Q: The target is an archaeal HTH hxlR-type domain-containing protein.

Target sequence: MVSERNNKKNYQCPVEATLDVIGGKWKPLILWQLRGEKLRFSGLRQNMQGISPKMLTKQLRELEADGLVFREVYPEIPPRVEYSLTEFGKTVIPVLEALCEWGNGYLGRECILGKNEGAKTSERLSQ

Starting binder sequence: SSPLYEEAMEIFDKAQKGELTLEEIKEYMKELREAHKEAMEMKNKRERNETLIAIVGAMIALYRLAKELQ

The predicted pose of the binder on its target:
Amino acid sequence: MVSERNNKKNYQCPVEATLDVIGGKWKPLILWQLRGEKLRFSGLRQNMQGISPKMLTKQLRELEADGLVFREVYPEIPPRVEYSLTEFGKTVIPVLEALCEWGNGYLGRECILGKNEGAKTSERLSQ
Amino acid sequence: SSPLYEEAMEIFDKAQKGELTLEEIKEYMKELREAHKEAMEMKNKRERNETLIAIVGAMIALYRLAKELQ
């Protein structure tokens, strides 16, 4: 394998390290969904339009290898598999919240559309 | 910058140099978990977010170093 692009050995700053582990289209969404609950593979997939099962498997395996996601297998017939955040994985959630707050501000209009109902969530962008 | 941010950056730099034993990594992870709890209480959101990113980045660097040493 010739690709140095797969993993850098030294990061110049913590943002690089964080993005290397949680970056991309899918990993932040997976972590966000797991931020208060355990979910099965199908539960994760239902909320992630356009992801193939093979891609979701790959993303989950990478998150597990990086210590952010815990995979539990219950010995039923057929086996039930659930995913959750590890204690390490939970430390990332406030970082994702910051990204969400910035993104909502950037999009502005969509969060503000329900602003009084969002006195609530939509209002935190305009405060 | 906050004292927690500076601590996290020092640990991050040590992890990048790779001059740590598994026992030292374990101790720094404990320190970073406590720093994370303290950072969550910071009032200034910008400083809090910057500090949390540094802490998480340091934790990632330590985690990967520990895996290399095992």

A: All structures and outcomes here are computed predictions, untested by experiment.

Q: What does the binder swap Y63W do?

A: Y63, on the binder's third helix, hydrogen bonds to the backbone of target A65 and lies against D66, G67 and F88. With tryptophan, predicted binding is reduced, and the variant has no reliable placement on the target. The larger ring may fit poorly, and it lacks tyrosine's hydroxyl.

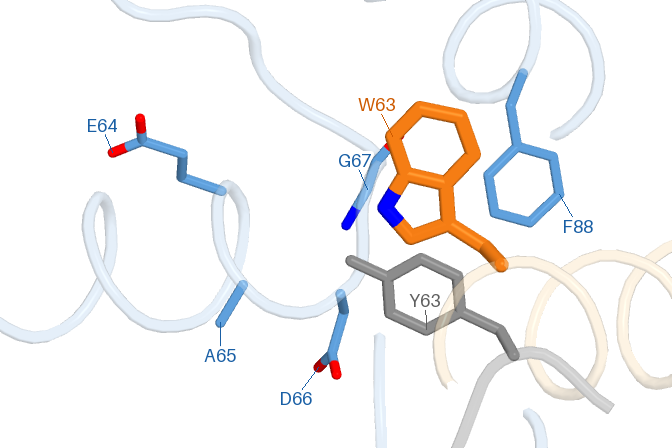
Y63W near target E64, A65, D66, G67 and F88, with the old side chain gray, the new one orange and target residues blue. Only one of the repeated predictions is pictured each time, with dashes for its possible hydrogen bonds; the text goes by what most predictions agree on, which may be fewer bonds.

Q: What about V56N?

A: Binder V56, also on helix 3, rests against target T91. The variant ranks lower than the starting design, which remains the reference for comparison. Its contacts are uncertain, but a polar amide probably suits this largely nonpolar patch less well than valine.

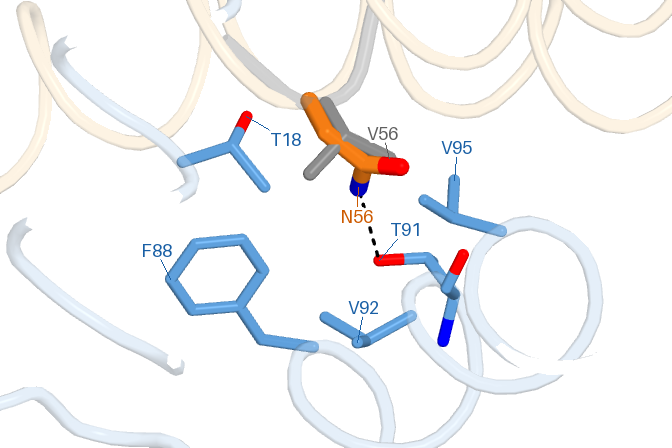
V56N among target T18, F88, T91, V92 and V95.

Q: How do F12V, A54E, G57W and Y63N fare together?

A: Binder F12, on helix 1, meets target Y11, C13 and P14. A54 grazes target P14, G57 grazes P14, A17 and T18, and Y63 bonds to target A65. Predicted binding is greatly reduced, and no dependable pose emerges. Losing two aromatic contacts could be responsible, as could crowding where glycine sat, but the effects cannot be separated.

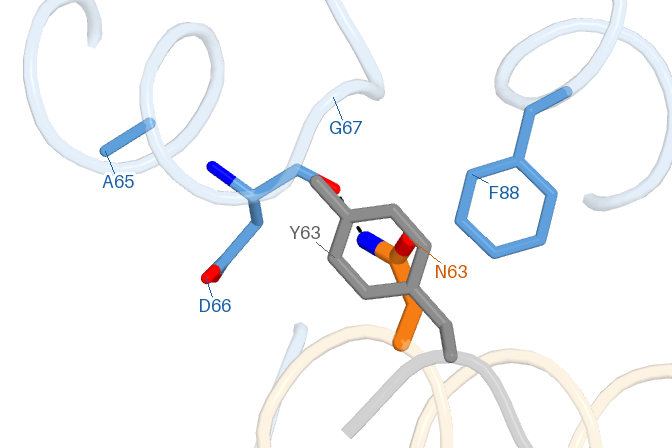
Y63N beside target A65, D66, G67 and F88.

Q: And F12L, Q16F, A54W and V56T?

A: Binder Q16, on helix 1, touches target N10 and Y11 and hydrogen bonds to the Y11 backbone. F12 covers target Y11, C13 and P14, A54 skims P14, and V56 meets T91. This variant ranks lower, with its position on the target unresolved. Phenylalanine cannot make a side-chain hydrogen bond as glutamine can, which is one possible cost among several.

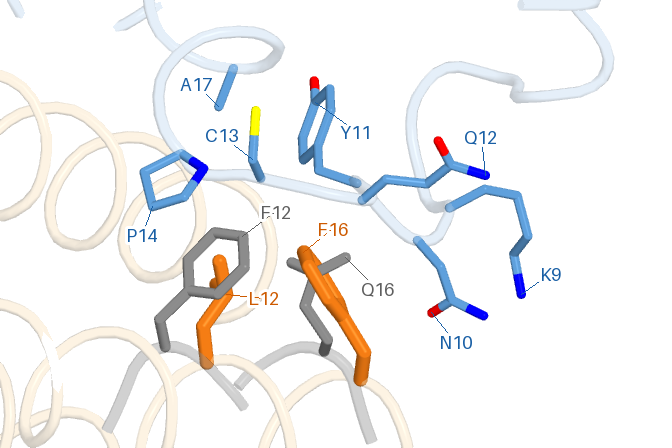
Q16F and F12L along the target stretch from K9 to P14.

Q: What happens with Q16L, H36Y, I53H and G57I?

A: Binder H36, on helix 2, bonds to the backbone of target T91 and leans on T91 and P94. I53 sits against target P14, V15 and V95, Q16 bonds to target Y11, and G57 brushes P14, A17 and T18. The variant ranks far lower and has no trustworthy pose. A polar histidine among nonpolar residues and added bulk at 57 are both plausible causes, though neither is isolated.

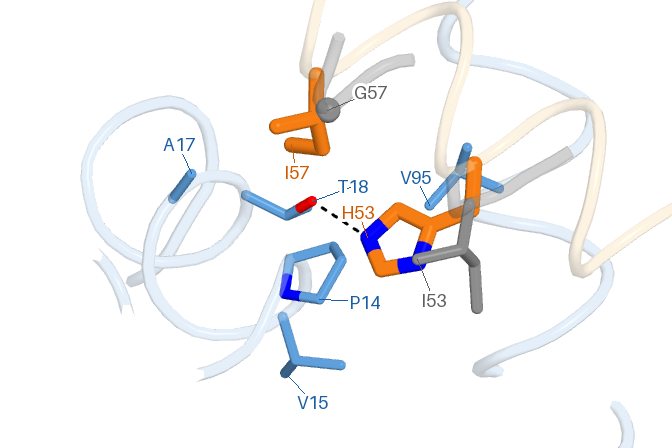
I53H and G57I facing target P14, V15, A17, T18 and V95.

Q: What does Q16Y do alone?

A: It replaces the glutamine that lies against target N10 and bonds to the Y11 backbone. Predicted binding is reduced. The new contacts cannot be read reliably, but this target loop may prefer a slim, flexible hydrogen-bonding partner, consistent with the variants carrying phenylalanine or leucine here.

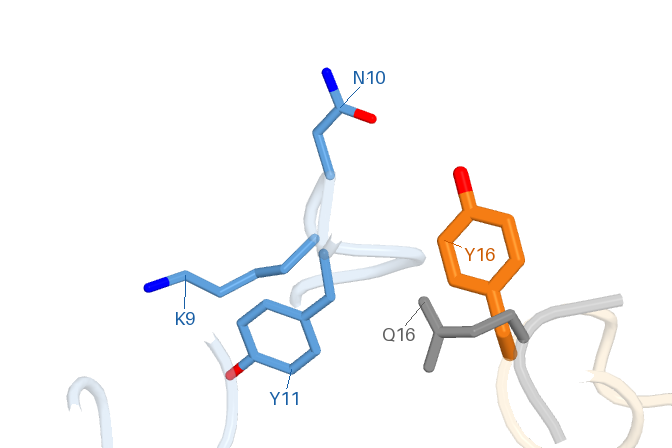
Q16Y next to target K9, N10 and Y11.

Q: How about A66G?

A: Binder A66, on helix 3, has no lasting contact with the target. Predicted binding is improved, and this variant becomes the reference. Glycine makes no consistent contact either, so the contacts do not explain the gain.

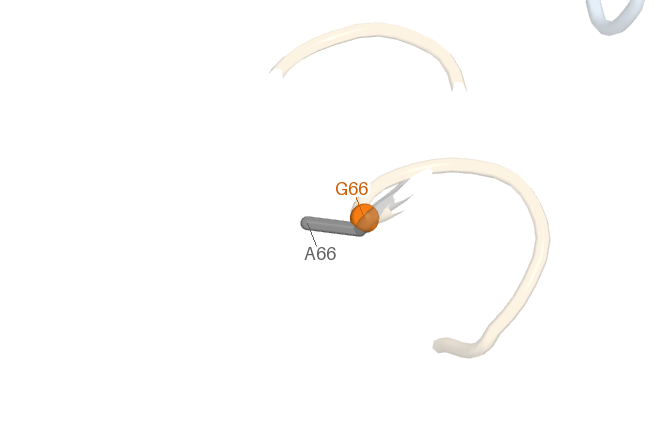
A66G, with no target residue close enough to be drawn.

Q: With A66G carried forward, what does I60T do?

A: Binder I60, on helix 3, lies against target A17, T18, V21 and F88. Predicted binding is essentially unchanged, so the swap is not kept. Threonine holds on to A17 and V21 but gives up T18 and F88, while binder V56 picks up target T18. That new contact may offset the smaller side chain.

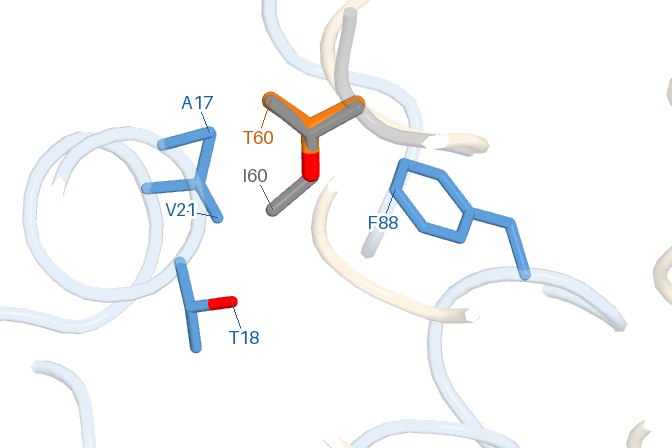
I60T opposite target A17, T18, V21 and F88.

Q: And E68Q?

A: In the reference, binder E68, near the end of helix 3, touches target N7 and hydrogen bonds to the K8 backbone. The variant ranks about level, and the reference stands. Q68 has no persistent target contact, but binder K67 recovers a hydrogen bond to the target A65 backbone that the starting design also has. The loss and gain may balance.

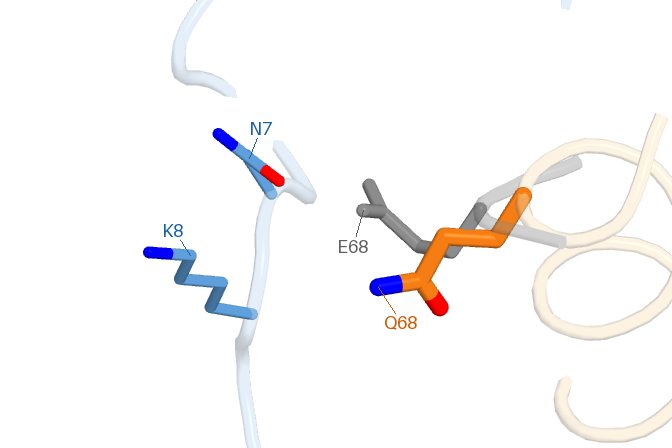
E68Q near target N7 and K8.

Q: What comes of combining R33P, I60T, R64K and E68Q?

A: Binder R33, on helix 2, makes no regular target contact. R64, on helix 3, hydrogen bonds to target Y11 and forms salt bridges with D20 and D66. I60 covers target A17, T18, V21 and F88, and E68 meets N7 and K8. Predicted binding is greatly improved, and all four swaps join A66G in the new reference.

K64 keeps both salt bridges without the Y11 bond, T60 touches target Y11, A17 and V21, and Q68 rests on target K8. Elsewhere, binder M29 gains target F88, V56 gains T18, and K67 bonds to the A65 backbone, while binder M59 leaves target T91 and Y63 leaves F88.

Since I60T and E68Q each change little alone, the gain presumably involves R33P, R64K or the swaps acting jointly. P33 has no stable target contact, but proline tends to bend helices and might reposition nearby M29. No single swap can be credited.

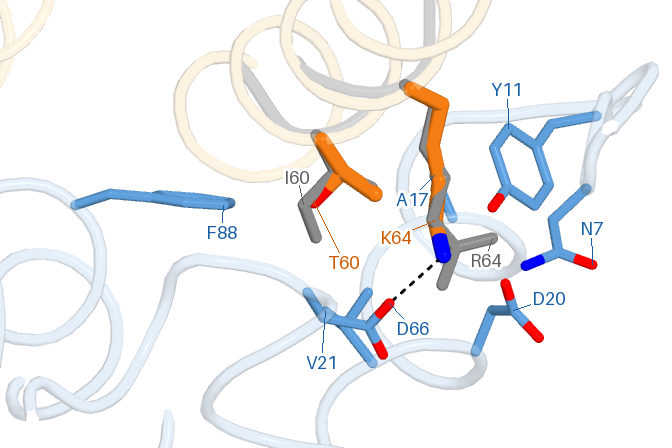
R64K and I60T with target Y11, A17, D20, V21, D66 and F88.

Q: From there, what do H36R, K45E, G57L and T60I do?

A: In this reference, binder K45, on helix 3, forms a salt bridge with target E101. H36 meets target T91 and P94, G57 lies lightly against P14, A17 and T18, and T60 touches Y11, A17 and V21. Predicted binding is sharply reduced, leaving no credible pose. Glutamate at 45 could repel E101, and leucine at 57 could crowd the target helix, although the other swaps may contribute.

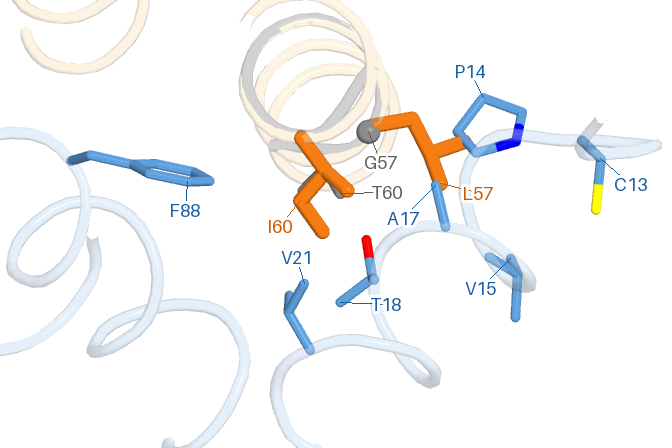
T60I and G57L, laid onto the reference pose, near target P14, A17, T18, V21 and F88.

Q: What about F12T by itself?

A: The binder's F12 ring spans target Y11, C13 and P14. With threonine, the variant ranks far lower and cannot be placed with confidence. A short polar side chain probably cannot replace a broad nonpolar face beside the tyrosine and proline rings. The variants containing valine or leucine here also fit a need for that broad face.

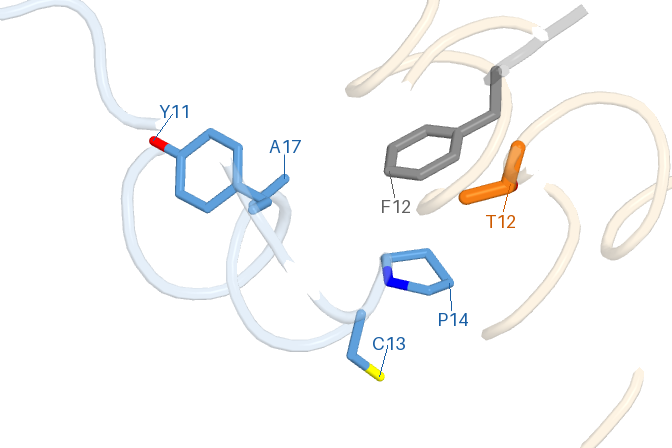
F12T beside target Y11, C13, P14 and A17.

Q: How does a variant with M9Q, K45R, V56F and Y63S compare?

A: Binder M9, on helix 1, touches target P14, and K45 pairs with target E101. V56 sits among target T18, T91 and V92, while Y63 bonds to A65 and lies along D66 and G67. It ranks far lower, and its binding geometry is uncertain. Arginine preserves the charge at 45, so added polarity at 9, crowding at 56 or the missing ring at 63 seem likelier causes, without proof for any.

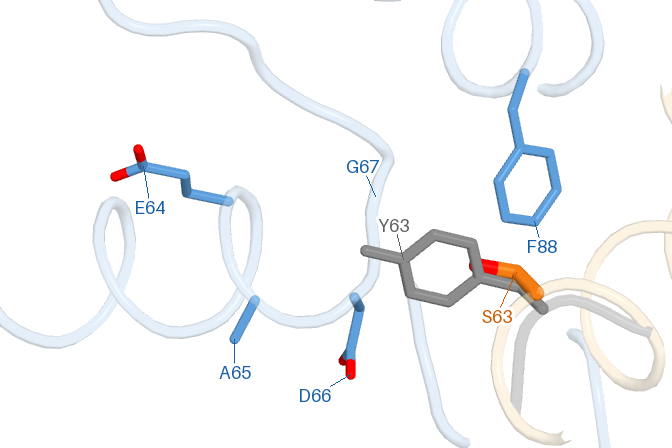
Y63S, laid onto the reference pose, near target E64, A65, D66, G67 and F88.

Q: And F12N, V56H, T60N and K67T?

A: Binder K67, on helix 3, bonds to the target A65 backbone. F12 covers target Y11, C13 and P14, V56 meets T18, T91 and V92, and T60 meets Y11, A17 and V21. Predicted binding is much reduced, with no clear docking arrangement. Putting more polar groups against several nonpolar surfaces is probably costly, and the F12T result suggests that losing the ring could be enough.

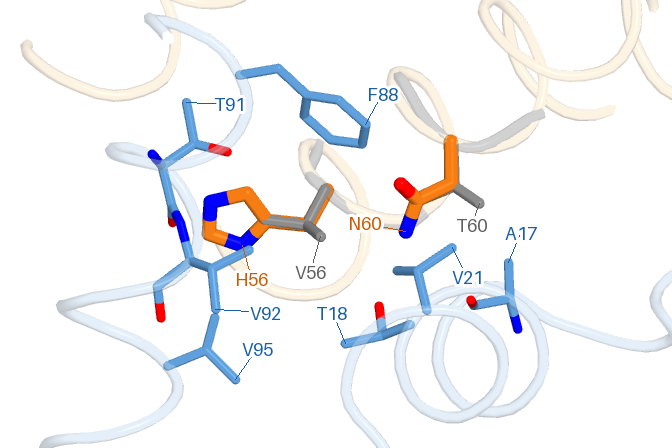
V56H and T60N, laid onto the reference pose, among target A17, T18, V21, F88, T91 and V92.

Q: What does Q68N change?

A: Binder Q68 rests against target K8. Predicted binding stays about the same, and the reference keeps glutamine. Asparagine still reaches K8, suggesting that this edge of the interface tolerates a shorter amide.

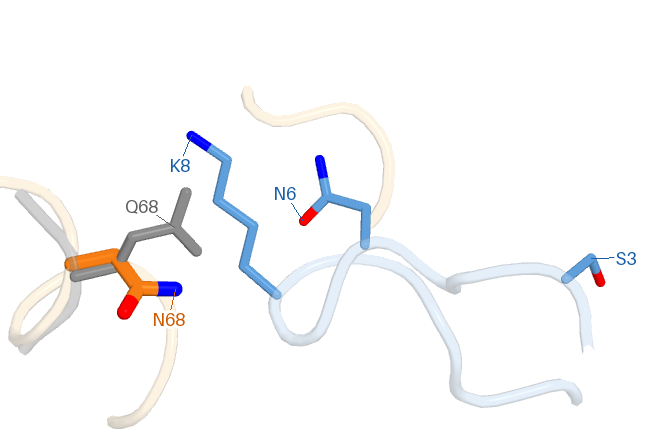
Q68N near target S3, N6 and K8.

Q: What about M9A?

A: Binder M9 reaches across to target P14. The alanine variant ranks far lower. A9 makes no sustained target contact, and binder I53 also loses target P14 while M29 loses F88. The long methionine therefore seems to help seat the binder as a whole.

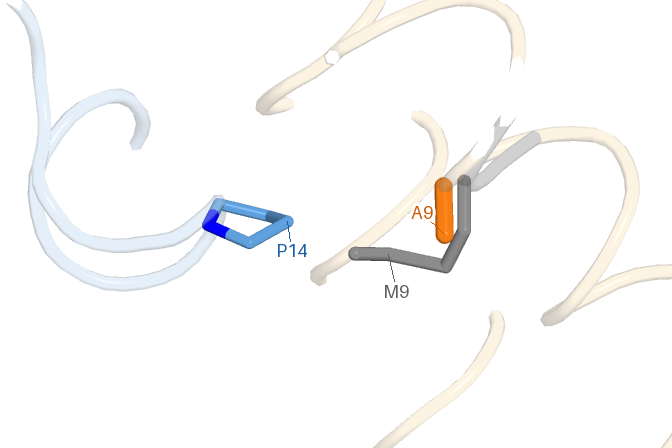
M9A beside target P14.

Q: Which design ranks highest overall?

A: The one carrying R33P, I60T, R64K, A66G and E68Q. It ranks far higher than the start, and its interface is predicted with confidence.

Final binder sequence: SSPLYEEAMEIFDKAQKGELTLEEIKEYMKELPEAHKEAMEMKNKRERNETLIAIVGAMTALYKLGKQLQ

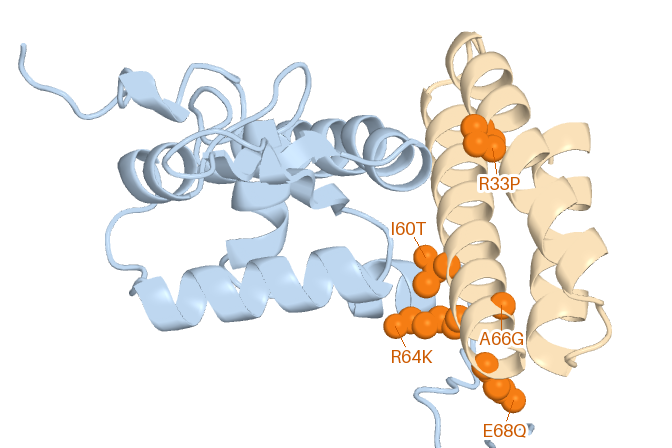
The final complex, with the target pale blue, the binder pale orange and side chains that differ from the start as orange spheres.

Q: What does this target want from a binder?

A: The predictions favor nonpolar cover around target P14, from a long methionine at binder position 9, an aromatic ring at 12 and isoleucine at 53. They also favor glutamine at 16 for the target Y11 backbone, a compact valine at 56 against T91, and tyrosine at 63 for the A65 backbone. Single swaps support all of these except 53.

The favored interface also has binder H36 bonding to target T91, methionines at 29 and 59 against F88, and positive charges at 45 and 64 facing the target's acidic E101, D20 and D66, though none is tested alone. Binder position 60 accepts isoleucine or threonine, and 68 tolerates similar polar residues. Glycine at 66 is favored for unclear reasons, and P33 and K64 are supported only together with T60 and Q68.

The predictions argue against shrinking binder residues 9 or 12, or placing an aromatic ring at 16, a polar group at 56 or tryptophan at 63. More tentatively, since the evidence comes from combined swaps, they disfavor bulk at 57 and a negative charge at 45.